The target is a META domain-containing protein from an unclassified Lysobacter.

Target sequence: MKIQAAVLSCLLAGCAASQSGAPATSPPQLEGTTWSLATATDSKGVIAALVNKPGKPLSVQFEAGRIGVRETCNVLNGQYVLTGNTMKIDRMISTMMACEPALMQADSEIARQLEGSSKVDMAGEQLVLKTAQGATLSFDRK

Starting minibinder: EPYPKLPGAEYLFALKYREKDDDDEIYYYLYAVKKKEKGKDRYYFKIIKVKGGKIETYTFPFKNIDFNKSIDFFYEFLKNQ

Computed backbone of the complex, before any changes:
Amino acid sequence: MKIQAAVLSCLLAGCAASQSGAPATSPPQLEGTTWSLATATDSKGVIAALVNKPGKPLSVQFEAGRIGVRETCNVLNGQYVLTGNTMKIDRMISTMMACEPALMQADSEIARQLEGSSKVDMAGEQLVLKTAQGATLSFDRK
Amino acid sequence: EPYPKLPGAEYLFALKYREKDDDDEIYYYLYAVKKKEKGKDRYYFKIIKVKGGKIETYTFPFKNIDFNKSIDFFYEFLKNQ
């Protein structure tokens, strides 16, 4: 006597899903770019030494693994490494010029803000740094 | 004077760097120097290292000097310290 087994193979379908993960975001491309300071704030409000200084807004340039600062009193230059969205700047060197006090205060303040680690957000025409000192520096692309 | 100047030299610009050591601060100064020798312009980087009151002086001849080259050279020097 024969017993028939019906094999119901419903397999289905799964879904394979797809698995695309979200793409890993690349770090921002800073090399070869130049930015002009638009705003600077910390927990106390506007950072007047950076925003109210005489002359043009200060600028930063990224080139050859270095960050350069212009439009303050001295030319500043640091080495930068970007890992994910964290930028670390060290070895800040400076020229040795004397200027009016407001420009020299801008030198000191921007060096203090940039040295160390910052979180970086870049979208088209804007660069935003959130510094280890608790400031937010926003720049426009030049 | 804490460190001698090169005789007959024109100092064009200077760079500085301060490095924090545990018990000391180390100061580095790079001077871009032009000196006329035998009717020709000669260029030098003079580097002064100051640590704990000690002064070390280094002089490096170059065919020409510009600002970006001085930054590159300073970082190269500092890398070896």
């Amino acid at each position: 006597m024969k017993i028939q087994a019906a094999v119901l193979s419903c397999l289905l379908a799964g879904c394979a899903a797809s698995q695309s993960g979200a793409p890993a975001t690349s770090p921002p491309q800073l090399e070869g770019t130049t930015w002009s300071l638009a705003t600077a704030t910390d927990s106390k409000g506007v950072i007047a030494a950076l925003v109210n200084k005489p002359g043009k807004p200060l600028s930063v340039q990224f080139e050859a693994g270095r960050i350069g600062v212009r439009e303050t009193c001295n030319v500043l230059n640091g080495q930068y490494v970007l890992t994910g969205n964290t930028m670390k700047i060290d070895r800040m060197i400076s020229t040795m010029m004397a200027c009016e006090p407001a420009l020299m205060q801008a030198d000191s303040e921007i060096a203090r803000q940039l040295e160390g680690s910052s979180k970086v957000d870049m979208a088209g025409e804007q660069l935003v740094l959130k510094t280890a000192q608790g400031a937010t520096l926003s720049f426009d692309r030049k | 004077e804490p460190y001698p100047k090169l005789p007959g030299a024109e100092y064009l610009f200077a760079l500085k760097y301060r490095e924090k050591d545990d018990d000391d601060e180390i100061y580095y100064y790079l001077y871009a120097v032009k000196k006329k020798e035998k009717g020709k312009d000669r260029y030098y980087f003079k580097i002064i290292k100051v640590k704990g009151g000690k002064i070390e002086t280094y002089t490096f001849p170059f065919k020409n000097i510009d600002f970006n080259k001085s930054i590159d050279f300073f970082y190269e020097f500092l890398k070896n310290q």

All structures and binding outcomes here come from computation, and none has been measured.

## Variant 1

The binder mutations are Y11P, F13L and Y75W. Y11 and F13, in the first strand, make no lasting target contact. Helix residue Y75 lies against target R66, Q79, R91 and I93 and hydrogen-bonds to N77, G78 and R91.

Predicted affinity increases, and this becomes the template. In a shifted pose, P11 meets target M96, L13 meets S94 and T95, and W75 keeps an N77 hydrogen bond. Binder A14 switches its backbone hydrogen bond from target M96 to S94. The strand may fit better this way, though no mutation is tested alone.

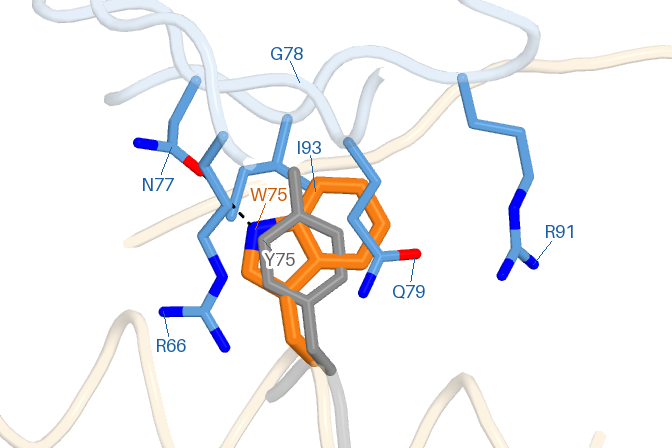
Y75W beside target R66, N77, Q79, R91 and I93, with the old side chain gray, the new one orange and the target blue. Dashes in these pictures mark polar contacts in a single prediction; the discussion ignores those that don't recur across predictions.

## Variant 2

L13T and L15Y alter strand residues that touch target S94/T95 and R91/I93, respectively. L78E replaces a helix leucine grazing target R91 and I93.

The variant scores far below the template. E78 forms a salt bridge with target R91, but T13 only brushes T95, and binder A14 loses its backbone bond as the pose moves. The new charge pair probably cannot offset the disturbed strand.

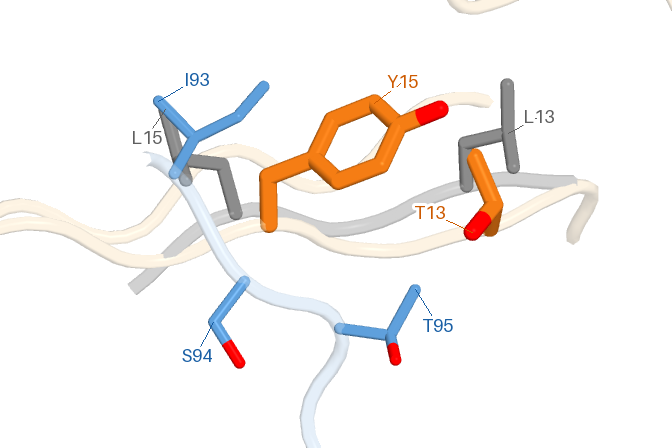
L15Y and L13T near target I93, S94 and T95, with the old binder overlaid on the new pose.

## Variant 3

P11W, W75Q and L78Q change the binder's proline beside target M96 and both helix residues facing target R91 and I93.

The prediction puts this far behind, with no reliable pose. Two polar replacements may leave target I93 poorly covered.

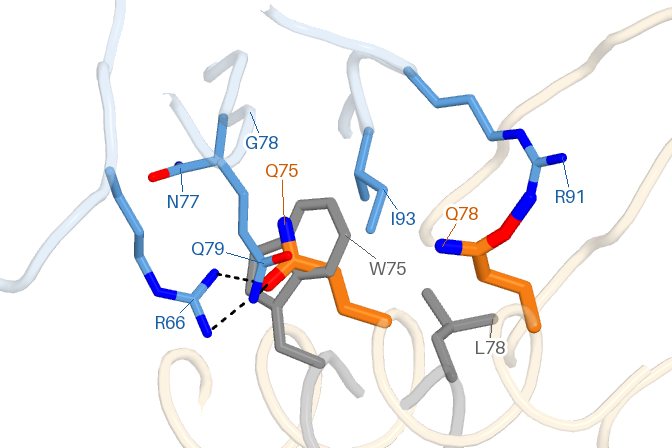
W75Q and L78Q with target R66, N77, R91 and I93.

## Variant 4

P11F replaces the same proline, I71V shortens a helix residue lightly touching target R66, N77 and I93, and W75M removes the ring lying over target G78 and Q79.

Predicted affinity decreases sharply, and the model cannot place the binder with confidence. All three replacements are nonpolar, so hydrophobicity alone seems insufficient.

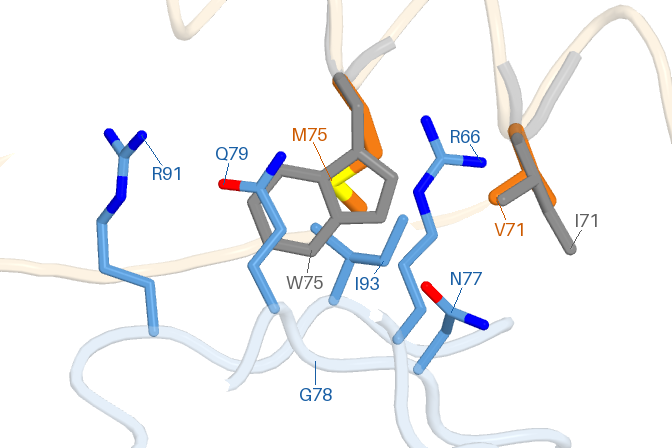
W75M and I71V overlaid on the template pose, near target R66, N77 and I93.

## Variant 5

P11D and L15K put charges where the strand meets target M96 and R91/I93. F74W and L78F enlarge helix residues next to target I93.

Together they are predicted to be very damaging. With no dependable pose, the cause is uncertain, but K15 could repel target R91 and the larger rings could crowd I93.

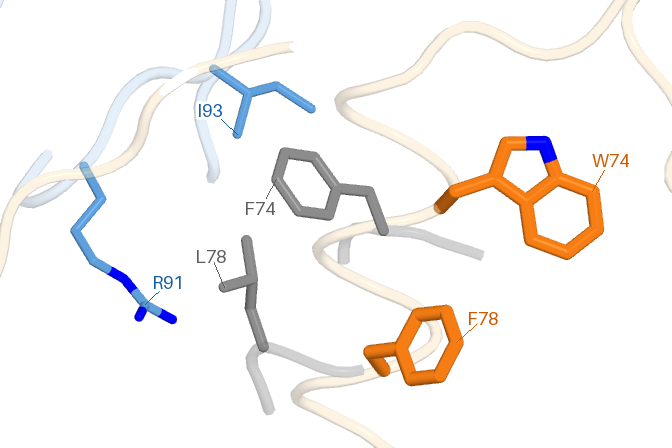
L78F and F74W overlaid on the template pose, beside target R91 and I93.

## Variant 6

L12F and L15F add rings to the strand, where L12 skims target S94 to M96 and L15 touches R91 and I93. In the helix, F67L and F74Q remove rings from target V75/T95 and I93, respectively.

The binder is predicted to bind much more weakly, and its placement is uncertain. Losing both helix rings may remove important nonpolar contact.

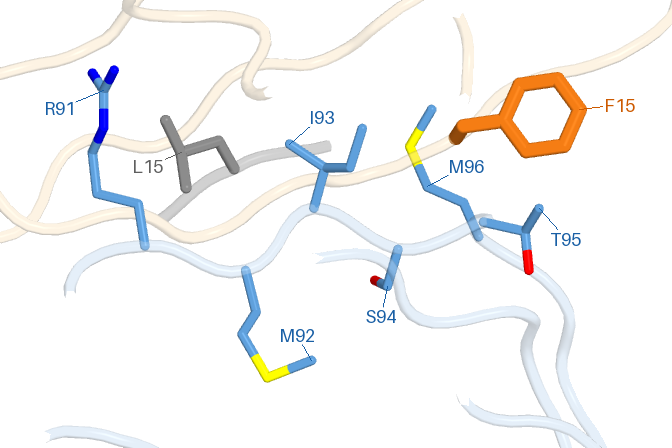
L15F overlaid on the template pose, along target R91 to M96.

## Variant 7

Y3W and P11S change binder residues touching target M96. L13M alters the contact with target S94 and T95, and L78I the light one with R91 and I93.

This variant comes out behind in the prediction. W3 still reaches target M96, but S11 and M13 disengage, and the backbone hydrogen bonds return to their starting arrangement. This suggests that P11, L13 or both support the template's strand alignment.

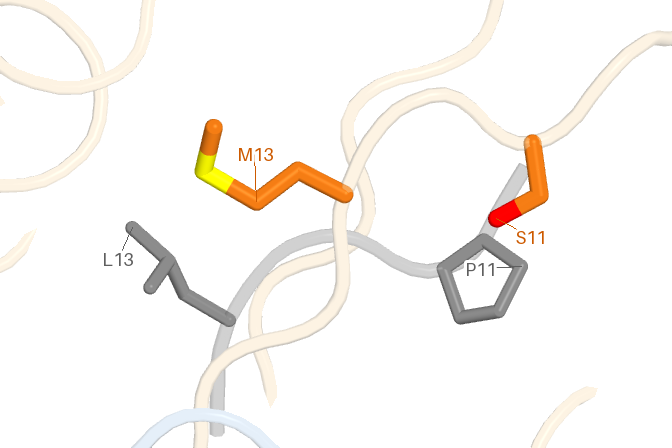
L13M and P11S, with the old binder overlaid on the new pose and no target residue near enough to draw.

## Variant 8

L15Y and Y17E change binder residues touching target R91, with L15 also meeting I93. E25L alters a loop residue without steady target contact, and W75L shrinks the helix's broad contact with target R66, G78, Q79, R91 and I93.

The variant is predicted to bind more tightly and becomes the template. Y15 spans target R91, M92 and I93, L75 touches just G78 and I93, and neither E17 nor L25 engages steadily. Binder R18 now reaches target R112 and forms a salt bridge with E115. These added contacts may outweigh the lost tryptophan. L15Y also appears in variant 2, so its value may depend on its neighbors.

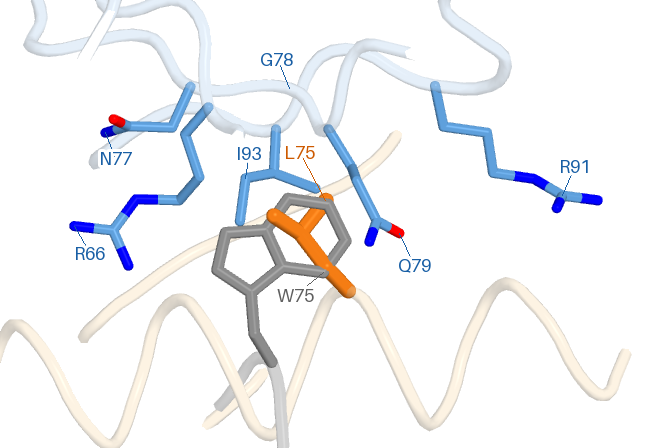
W75L with target R66, N77, G78, Q79, R91 and I93.

## Variant 9

E1F changes the binder's first residue, which touches target M96. L12D adds charge near target S94 to M96, and I71N makes the contact with target R66 and N77 polar.

Predicted affinity falls steeply. N71 hydrogen-bonds to target N77, but F1 disengages and binder F67 leaves target V75 and T95. The hydrogen bond is probably a poor trade for that packing.

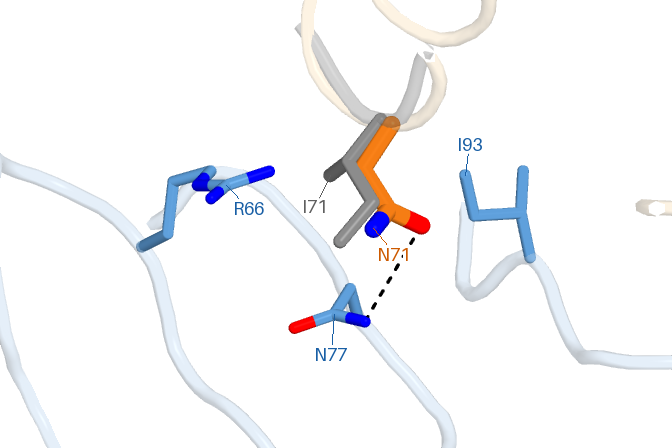
I71N near target R66, N77 and I93.

## Variant 10

Y3H and A14F alter binder residues against target M96. R18F replaces the arginine touching target A111, R112 and E115, and F74Y adds a hydroxyl near target I93.

The result scores well below the template. H3, F14 and Y74 keep their partners, but F18 has none, and binder F67 loses target V75. The missing salt bridge is a likely contributor.

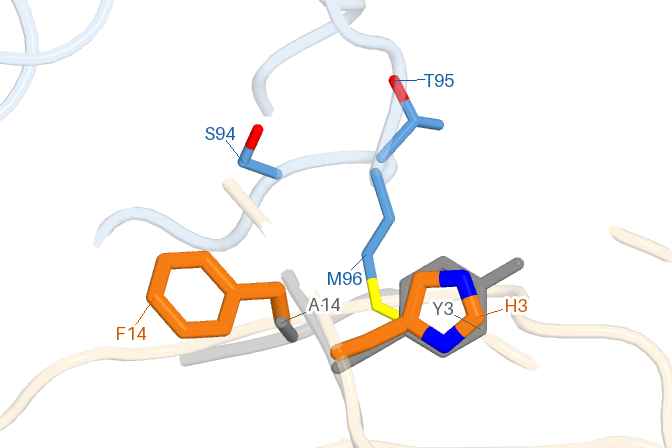
A14F and Y3H beside target S94, T95 and M96.

## Variant 11

L13R puts a charge against target I93, S94 and T95. L30V shortens a second-strand residue grazing target M96, and I71T reduces the side chain against target R66 and N77.

The combination is predicted to be highly damaging. R13 retains only target T95, V30 and T71 make no steady contact, and the pose shifts, breaking binder A14's backbone bond. Both strand and helix appear to lose their fit.

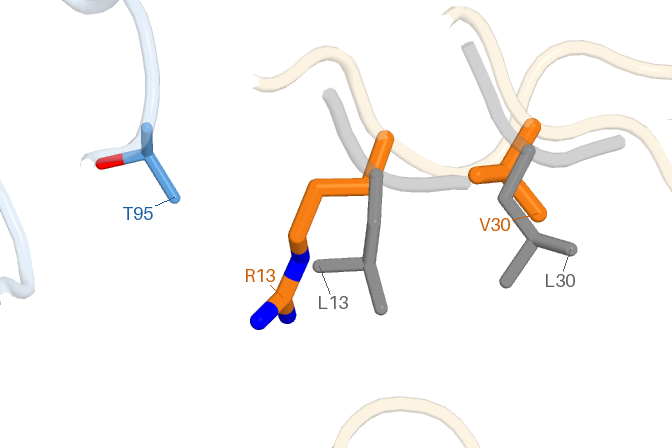
L13R and L30V with target T95, the old binder overlaid on the new pose.

## Variant 12

Y3R and A14L change residues beside target M96. Y15A removes the ring spanning target R91 to I93, and F74L replaces another at I93.

The variant comes out far behind in the prediction. R3 gains a hydrogen bond to the target M96 backbone, but A15 reaches only I93, and binder R18 loses target R112 and E115. The tyrosine may help hold the following loop in place.

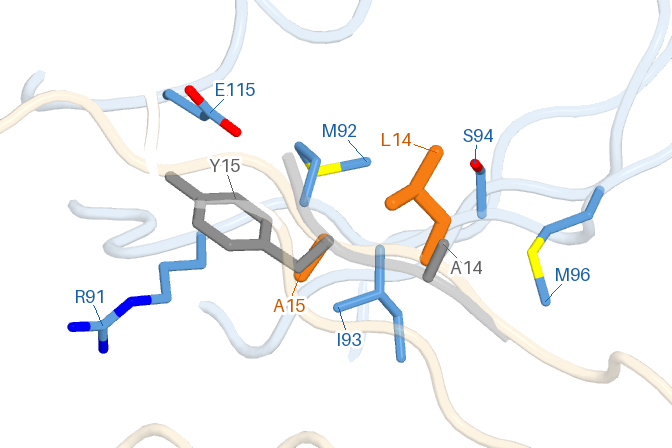
A14L and Y15A near target R91 to S94, M96 and E115.

## Variant 13

Y3D and L13E put acids against target M96 and I93 to T95, respectively. D72E lengthens the helix residue that forms a salt bridge with target R66.

Predicted binding is much weaker, and no trustworthy pose emerges. Burying carboxylates against this uncharged stretch would plausibly be costly.

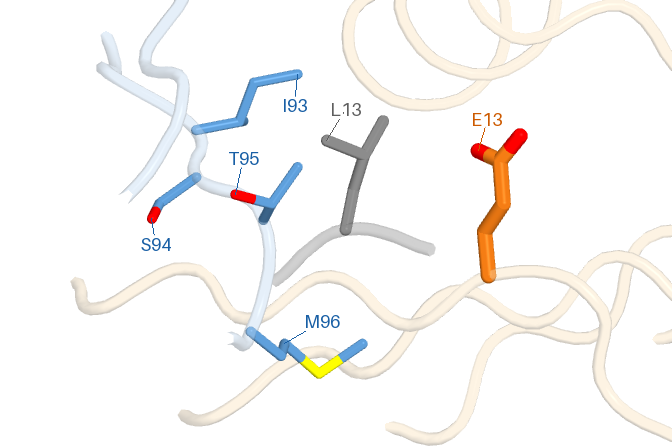
L13E overlaid on the template pose, along target I93 to M96.

## Variant 14

L13F and L75Y restore starting residues where leucines touch target I93 to T95 and G78/I93, respectively. R18Y replaces the partner of target E115, and G52K changes a loop residue without steady target contact.

The variant scores far below the template. F13 keeps its contacts and Y75 regains hydrogen bonds to target N77, G78 and R91. However, Y18 disengages, binder F67 loses target V75, and binder I71 loses target N77. Those losses seem to outweigh the hydrogen bonds.

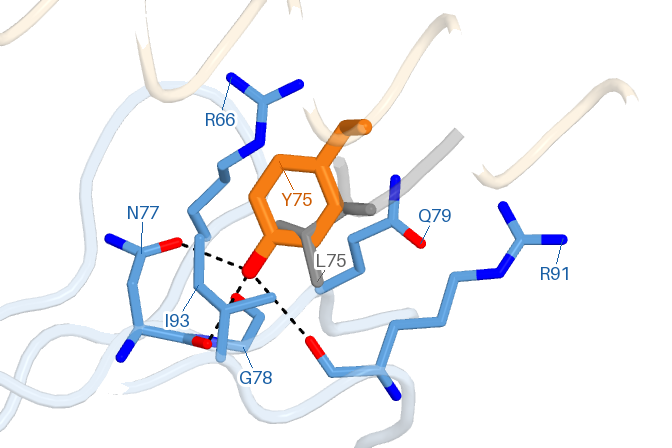
L75Y with target N77, G78, Q79, R91 and I93.

## Variant 15

L12H and L13Q make the strand more polar along target I93 to M96. I71F adds bulk against target R66 and N77, and K79E reverses a charge lightly touching target Q79 and R91.

Predicted affinity drops greatly, and the pose is unresolved. Lost nonpolar strand contact or crowding by F71 could be responsible.

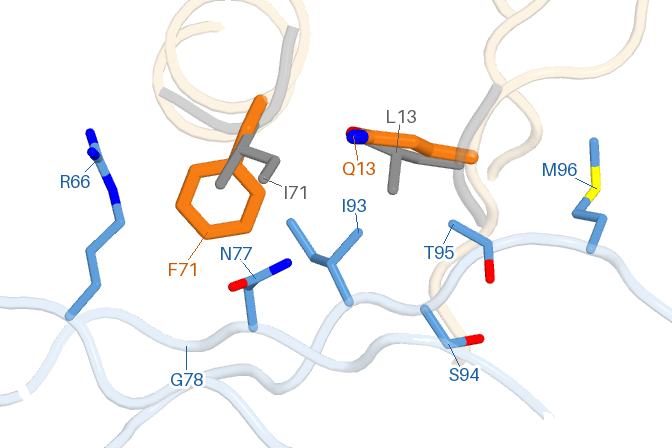
I71F and L13Q near target R66, N77 and I93 to M96.

## Variant 16

L12F enlarges the residue skimming target S94 to M96. Y15Q replaces the ring over target R91 to I93, and I71A truncates the contact with target R66 and N77.

This binder is predicted to bind far more weakly. F12 adds no contact, Q15 misses target M92, and A71 only grazes I93. Reduced packing at positions 15 and 71 is the likely cause.

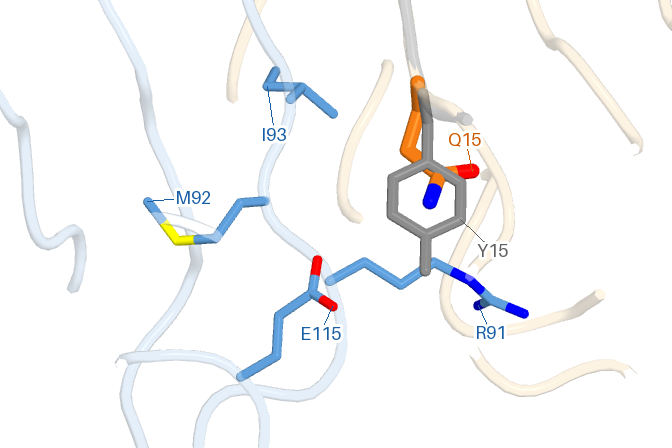
Y15Q beside target R91, M92, I93 and E115.

## Variant 17

Y3F removes a hydroxyl near target M96, L13F adds a ring against target I93 to T95, and Y15L shrinks the contact with target R91 to I93. Y44L changes a third-strand residue with no lasting target contact.

Predicted affinity decreases. F3 and F13 keep their partners, but L15 holds only target R91. Binder E17 gains a salt bridge with target R91, while binder R18 loses its own with E115. As in variant 12, losing Y15 may unsettle this loop.

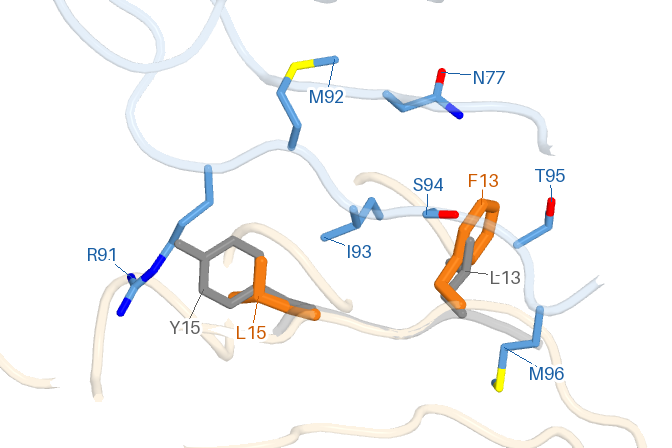
L13F and Y15L along target R91 to M96.

## The resulting design

Variant 8 is the best overall, scoring far above the start with a confidently predicted interface. It carries Y11P, F13L, L15Y, Y17E, E25L and Y75L.

Final sequence: EPYPKLPGAEPLLAYKEREKDDDDLIYYYLYAVKKKEKGKDRYYFKIIKVKGGKIETYTFPFKNIDFNKSIDFFLEFLKNQ

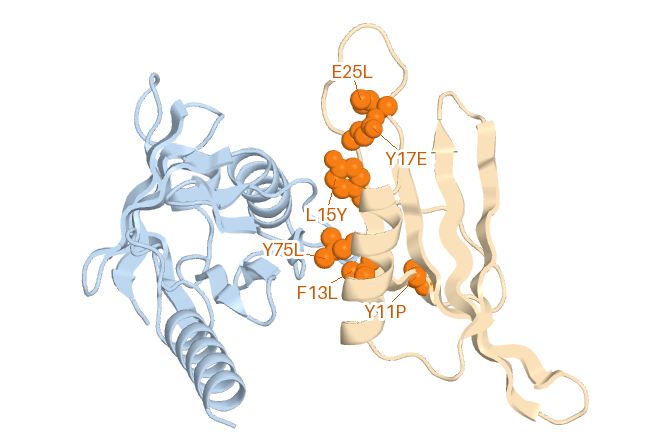
The final complex, with the target pale blue, the binder pale orange and side chains that differ from the start as orange spheres.

## What the predictions favor

The predictions favor a binder strand running along target R91 to M96, with a backbone hydrogen bond from binder A14 to target S94. Binder Y3 and P11 cover target M96, L13 supplies a nonpolar side chain against I93 to T95, and Y15 lays a ring across R91 to I93. Binder R18 adds a positive charge opposite target E115.

On the binder helix, they favor F67 against target V75 and T95, a mid-sized branched hydrophobe such as I71 against target R66 and N77, and acidic D72 paired with R66. Binder F74 and L75 cover target I93, and position 75 does not appear to need a hydrogen-bonding side chain.

The predictions argue against polar or charged residues at binder position 13, replacing I71, and giving up Y15 or R18. New hydrogen bonds and salt bridges do not rescue variants that lose packing elsewhere. Every variant combines several mutations, so each single-position preference remains an inference.